Q: What is the target, and where does the binder sit?

The target is a DUF2513 domain-containing protein from Bacillaceae: MKLNHDCVRALLLVVEDDTSGGYLFLRHLKAAPSLSAYSDDEILYTASKLREAGFVHAKPVRGSNKIMDMVISEITWEGHEFLDNIRDHKVWKATKEATSKVASTSITIVADVAKSYISKKLGLS

The starting binder is a nanobody: EVQLVESGGGLVQTGDSLRLSCAASGSIAGASQMAWFRQAPGKQRELVARVRSNGITYYADFAKVRFTISRDTAKQTVYLQMSSLRPEDTAVYYCAVLIAGRSYWGQGTQVTVSS

Co-folded model of the target and the binder:
Amino acid sequence: MKLNHDCVRALLLVVEDDTSGGYLFLRHLKAAPSLSAYSDDEILYTASKLREAGFVHAKPVRGSNKIMDMVISEITWEGHEFLDNIRDHKVWKATKEATSKVASTSITIVADVAKSYISKKLGLS
Amino acid sequence: EVQLVESGGGLVQTGDSLRLSCAASGSIAGASQMAWFRQAPGKQRELVARVRSNGITYYADFAKVRFTISRDTAKQTVYLQMSSLRPEDTAVYYCAVLIAGRSYWGQGTQVTVSS
Repeated sequence: MKLNHDCVRALLLVVEDDTSGGYLFLRHLKAAPSLSAYSDDEILYTASKLREAGFVHAKPVRGSNKIMDMVISEITWEGHEFLDNIRDHKVWKATKEATSKVASTSITIVADVAKSYISKKLGLS
Repeated sequence: EVQLVESGGGLVQTGDSLRLSCAASGSIAGASQMAWFRQAPGKQRELVARVRSNGITYYADFAKVRFTISRDTAKQTVYLQMSSLRPEDTAVYYCAVLIAGRSYWGQGTQVTVSS
């Protein structure tokens, strides 16, 4: 399954918006309007990649050699750095345009591109 | 530029309380996240606690009961109240703030807890 970067951004925004301090399961993620267009498998895949990148604290629930759920507890410091950079729609569009030129674009590469774009635009290099 | 300076560290005994302060030399009013990290000798730096701009906090398991993070934006200061200190809390404690996706780190303050 290919990583959908819009699903990555939407998932992080949903997790950030949760003020309960509790755990988020697939059923909670699916209930969010911004994630309603994505399949269960795409949401779970996206959450697993965010966990691997160190952007969320999460635990997979497995069965039959398949991830059946993902229990998300919070966004990490690094995850918040990334989210802050991509929250703005103009930055996000520019980041996707820049990363579309690369054959394989992991979350880590997308994060680096977003950070570089903001640094360059603000003169922070 | 934001610069952060930690203070309040020192040598204390097991069971003591200690309050760390982190003063900013620039505005942190726009910070989305503020945190304390610690690094013991030979170990990786680890999160202790963080607070979001909306007041939501997160604590590492070892800190949940004994430590409290807070902020005072009027004083541009972030605090860590530590109680019931143990020798394993011995580390350099670092303040961090996140502003528009950029992390700013202090130089750290040493906390040493003797038995």

A: It sits on a largely helical surface around target W77, H80, E81 and D84. Numbering is sequential along each chain, not an antibody scheme. All structures and outcomes here are computed predictions, untested by experiment.

Q: The first trial changes the binder's CDR3: G to L at position 101 and S to I at position 103. G101's backbone hydrogen-bonds to target D84, and S103 to target W77 and E81. Does the binder stick better?

A: No, predicted binding is far worse, and no reliable pose emerges. Losing serine's hydroxyl may matter, but neither mutation is isolated. The starting design remains the parent, the best so far.

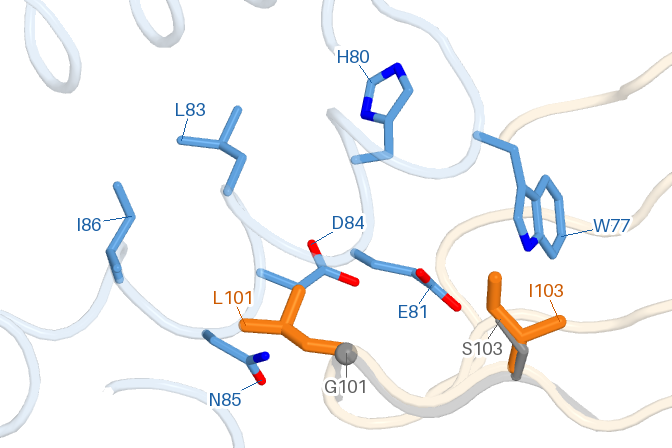
G to L at 101 and S to I at 103 on the parent's pose, near target W77, E81 and D84 (old side chains gray, new orange, target blue). These views use one predicted model apiece and draw its polar contacts as dashes; the text counts only contacts that most of the models share.

Q: Next come A to G at position 35 and V to W at position 97. A35 rests against target W77, which V97 only grazes. Would this improve on the parent?

A: Yes, a predicted improvement, and it becomes the parent. Both new residues only graze W77. Binder R50, R52 and G101 gain contacts with target W77, H80 and N85 respectively, while some others disappear. The binder may settle differently, though neither mutation can be credited alone.

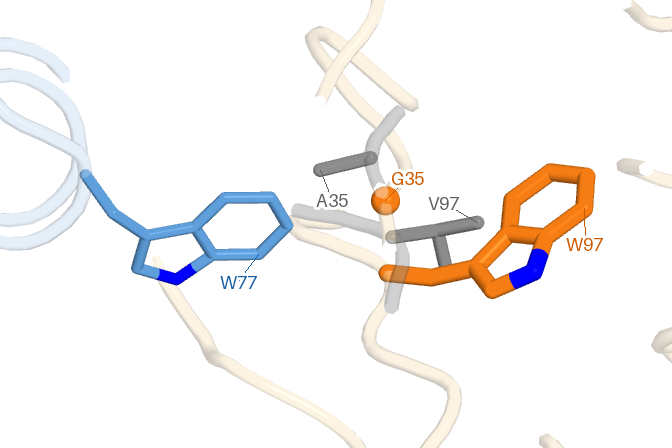
A to G at 35 and V to W at 97, with target W77.

Q: Binder R52 forms a salt bridge with target E16 and lies against H80. How would you categorise R to D at position 52?

A: Affinity-neutral in the prediction, so the parent stays. D52 holds no lasting contact, suggesting that arginine's contacts add little here.

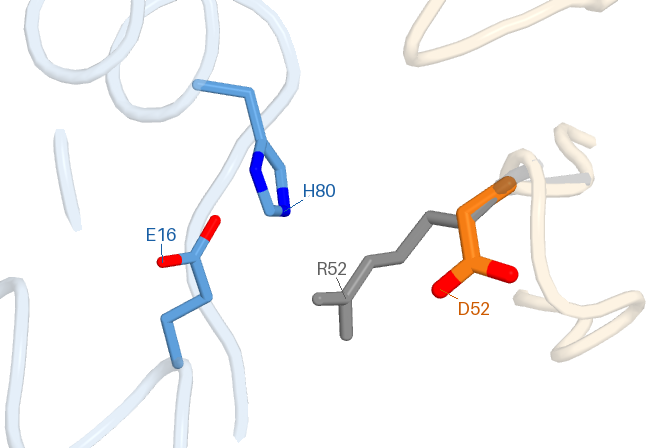
R to D at 52, with target E16 and H80.

Q: Is binding better with G to N at position 101 and S to L at position 103? G101's backbone now bonds to target N85, and S103 to target W77 and E81.

A: No, it is predicted to be far worse, without a trustworthy pose. Leucine cannot replace serine's side-chain hydrogen bonds, a plausible cause, although N101 may contribute.

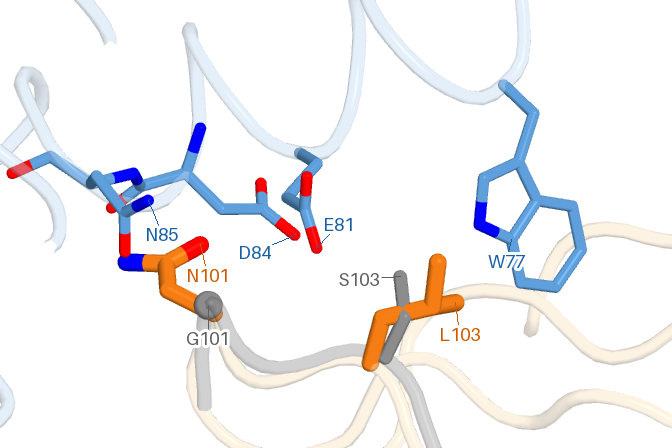
G to N at 101 and S to L at 103 on the parent's pose, near target W77, E81 and N85.

Q: Classify this trio: I to V at position 99, A to V at position 100 and R to L at position 102. I99 has no stable contact, A100 brushes target N85, and R102 leans on target L124.

A: Affinity-reducing, as modelled. V99 stays uninvolved, V100 brushes target N85 and I118, and L102 meets target K115 and L124. These contacts don't explain the loss.

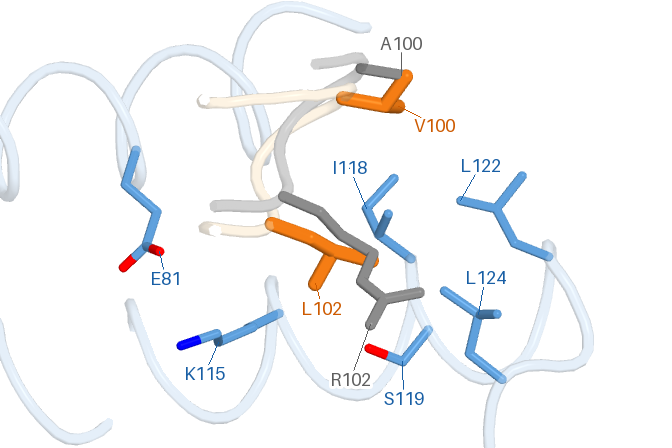
A to V at 100 and R to L at 102, near target K115, I118 and L124.

Q: Are G to V at position 35, G to Y at position 101 and R to T at position 102 tolerated? The old residues respectively graze target W77, bond to N85 and lean on L124.

A: No, predicted affinity falls sharply, and the binder cannot be placed reliably. Bulk replacing either glycine might crowd the interface.

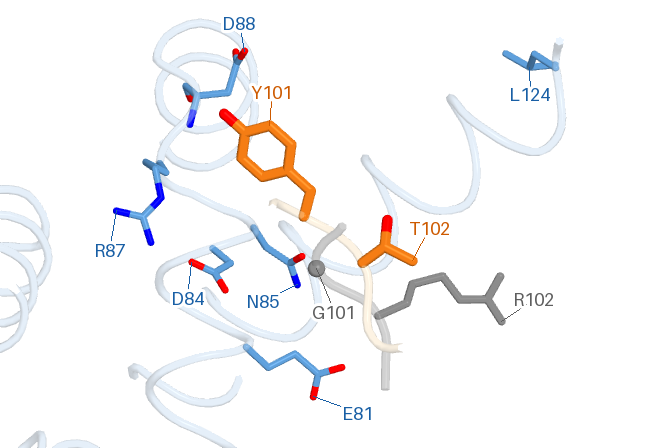
G to Y at 101 and R to T at 102, near target D84, N85 and L124.

Q: Does G to P at position 101 make the binder stick better? Glycine offers just its backbone bond to target N85.

A: Yes, predicted binding improves, making this the parent. P101 keeps that bond and nestles against target K115, I118, S119 and L124. Its ring probably fills a partly hydrophobic patch while stiffening the loop. Binder R52 also gains a salt bridge to target D84, though near the positive R87.

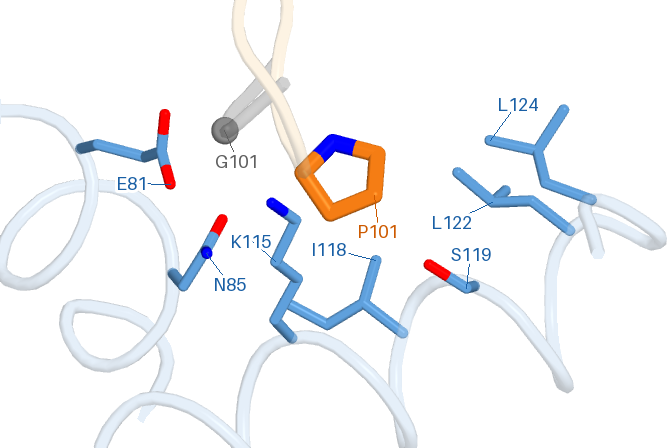
G to P at 101, with target N85, K115, I118, S119 and L124.

Q: Would G to Y at position 35, Y to F at position 58 and S to M at position 103 be an upgrade? G35 grazes target W77, Y58 lies against target E74, and S103 bonds to target W77 and E81.

A: No, a large predicted setback, with no dependable pose. Crowding at 35 or losing serine's hydroxyl could be responsible.

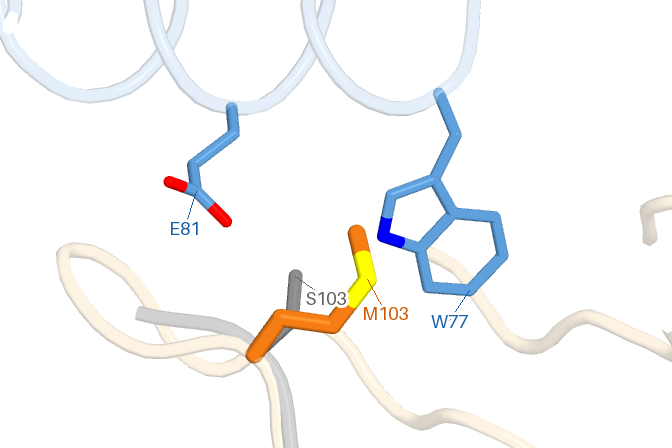
S to M at 103 on the parent's pose, with target W77 and E81.

Q: Categorise R to N at position 52 with R to D at position 102. R52 touches target H80 and pairs with D84, while R102 skims target E81 and K115.

A: Strongly affinity-reducing, by prediction. N52 loses contact, and although D102 pairs with target K115, binder P101 loses its hold on target N85 and S119. The new salt bridge may pull the loop out of place, or R52 may matter more in this parent.

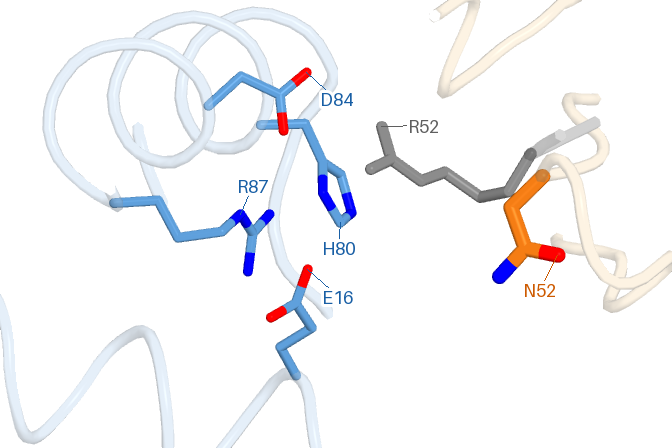
R to N at 52, with target H80, D84 and R87.

Q: Is binding better with S to R at position 103 alone, replacing the serine bonded to target W77 and E81?

A: No, computed binding is far worse. R103 lies against target W77 and forms salt bridges with E78 and E81, but binder L98 loses target H80, and binder P101 loses target N85 and S119. Despite suitable charge, arginine seems too large to preserve the loop's seating.

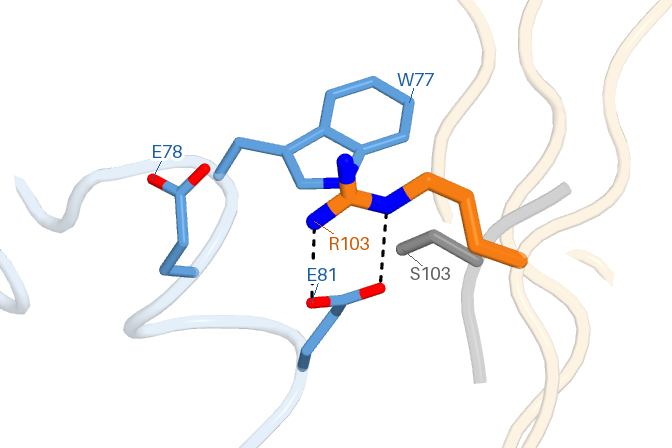
S to R at 103, with target W77, E78 and E81.

Q: Classify Q to M at position 33, Y to W at position 58 and A to V at position 100. Q33 rests on target W77 and H80, Y58 on target E74, and A100 skims target N85 and L122.

A: Affinity-enhancing, as predicted, and all three enter the parent. M33 and W58 keep the same partners, while V100 presses against target D84 and I118. Binder R50 loses its salt bridge to target E74, and binder L98 its contact with target W77. Better nonpolar packing may outweigh those losses, but individual contributions are unresolved.

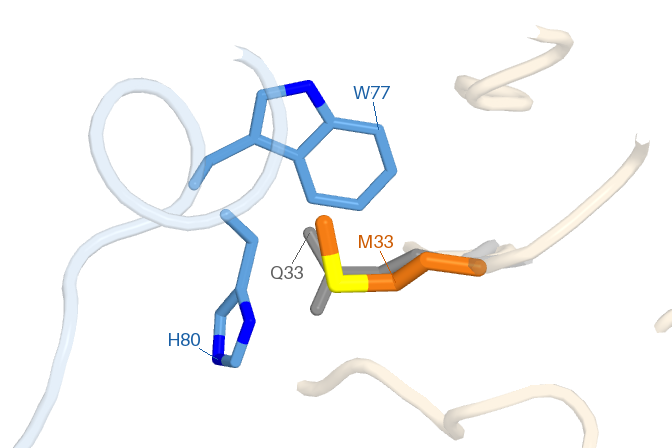
Q to M at 33, with target W77 and H80.

Q: Are S to D at position 32, L to V at position 98 and P to E at position 101 tolerated? S32 bonds to target D84, L98 touches target E81, and P101 occupies the patch around target I118.

A: No, much predicted affinity is lost, and the pose changes. D32 has no lasting partner, V98 meets target P33 and S34, and E101 pairs with target R9 near D6. The acidic original site plausibly repels the added carboxylates.

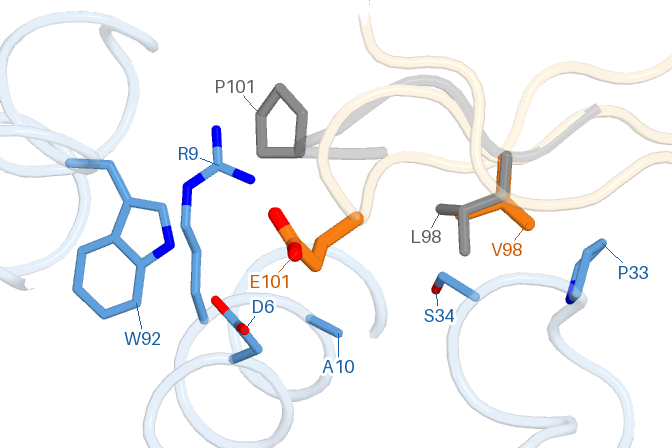
P to E at 101 and L to V at 98, with the parent overlaid on the variant's pose, near target R9, P33 and S34.

Q: Binder L98 lies against target E81. Does L to N at position 98 strengthen binding?

A: No, predicted binding stays roughly level, and the parent is kept. N98 still touches E81, so that contact apparently needs no hydrophobic side chain.

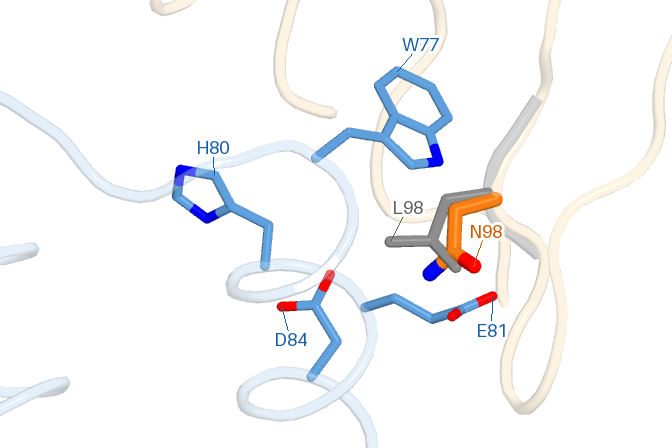
L to N at 98, near target E81 and D84.

Q: Would L to F at position 98 with P to G at position 101 beat the parent? L98 touches target E81, while P101 bonds to target N85 and covers the I118 patch.

A: No, a predicted setback. F98 reaches target E81 and D84, and G101's backbone bonds to target N85 and S119. However, proline's packing vanishes and binder S103 loses two hydrogen bonds, which may explain the decline.

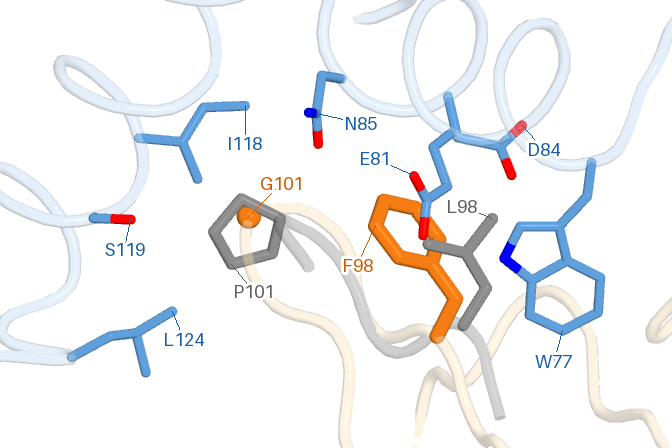
L to F at 98 and P to G at 101, near target E81, N85 and S119.

Q: Categorise G to V at position 35 with A to S at position 96. G35 skims target W77, and A96 sits against it.

A: Strongly affinity-reducing in the model, leaving no credible pose. Valine may crowd the tryptophan, or serine may put a hydroxyl where a nonpolar surface fits better.

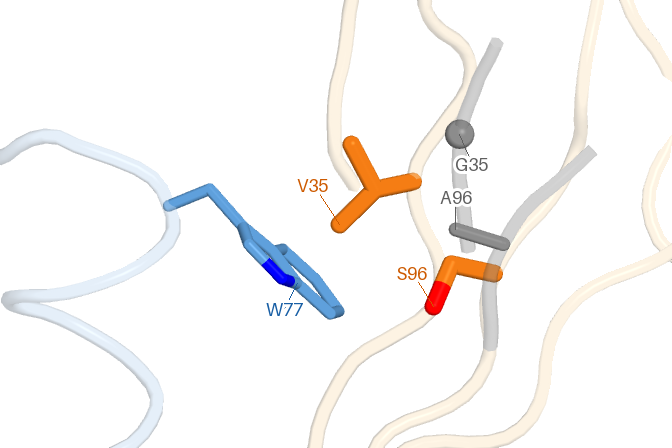
G to V at 35 and A to S at 96, with target W77.

Q: Binder R102 only brushes target E81, K115 and L124. Is binding better with R to Y at position 102?

A: No, it is predicted to be about the same, so arginine stays. Y102 lies against target K115, S119 and L124 and hydrogen-bonds to S119, yet these contacts bring no clear gain.

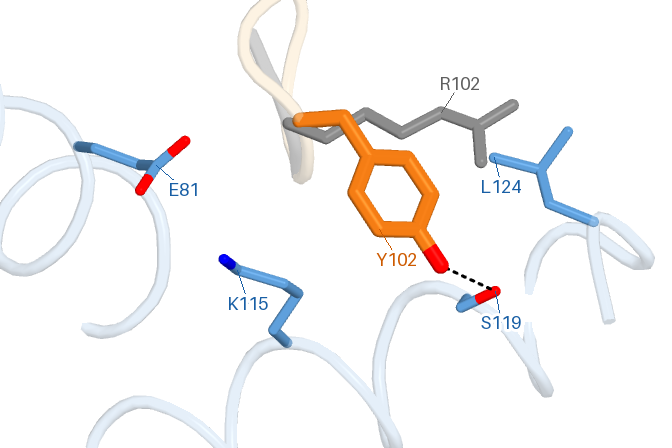
R to Y at 102, with target K115, S119 and L124.

Q: Classify S to P at position 32 with P to L at position 101. S32 bonds to target D84, while P101 bonds to target N85 and covers the I118 patch.

A: Strongly affinity-reducing, as computed. P32 makes no stable contact, L101 touches only target D84 and I118, and binder V100 loses both of those partners. Lost hydrogen bonds and a displaced V100 could each contribute.

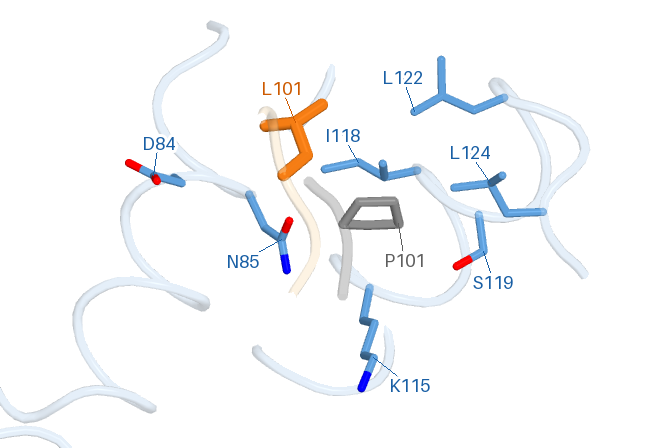
P to L at 101, near target D84, N85 and I118.

Q: Which design is best overall?

A: The current parent, predicted to bind far better than the start. It carries M33, G35, W58, W97, V100 and P101: EVQLVESGGGLVQTGDSLRLSCAASGSIAGASMMGWFRQAPGKQRELVARVRSNGITWYADFAKVRFTISRDTAKQTVYLQMSSLRPEDTAVYYCAWLIVPRSYWGQGTQVTVSS

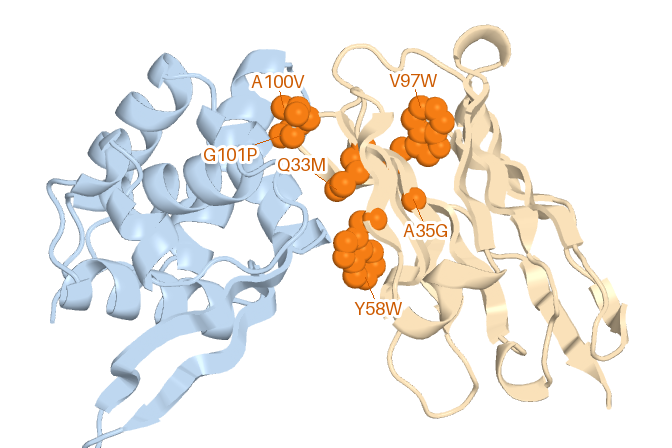
The final complex, with the target pale blue, the binder pale orange and mutated side chains as orange spheres.

Q: What does this target want from a binder?

A: The predictions favor surrounding target W77 with binder M33, F37, R50 and A96, while keeping position 35 small. In CDR3, they favor a small hydrogen-bonding serine at 103 for target W77 and E81, and proline at 101 for target N85 and the I118 patch, with valine alongside at 100. Binder S32 and R52 supply polar partners for target D84, and an aromatic residue at 58 covers target E74.

Binder positions 98 and 102 allow some variation. The predictions disfavor larger residues at 103 and, judging only from combined mutations, bulk at 35, replacing P101, or acidic residues at 32 and 101. Extra salt bridges seem a poor trade when they unseat CDR3.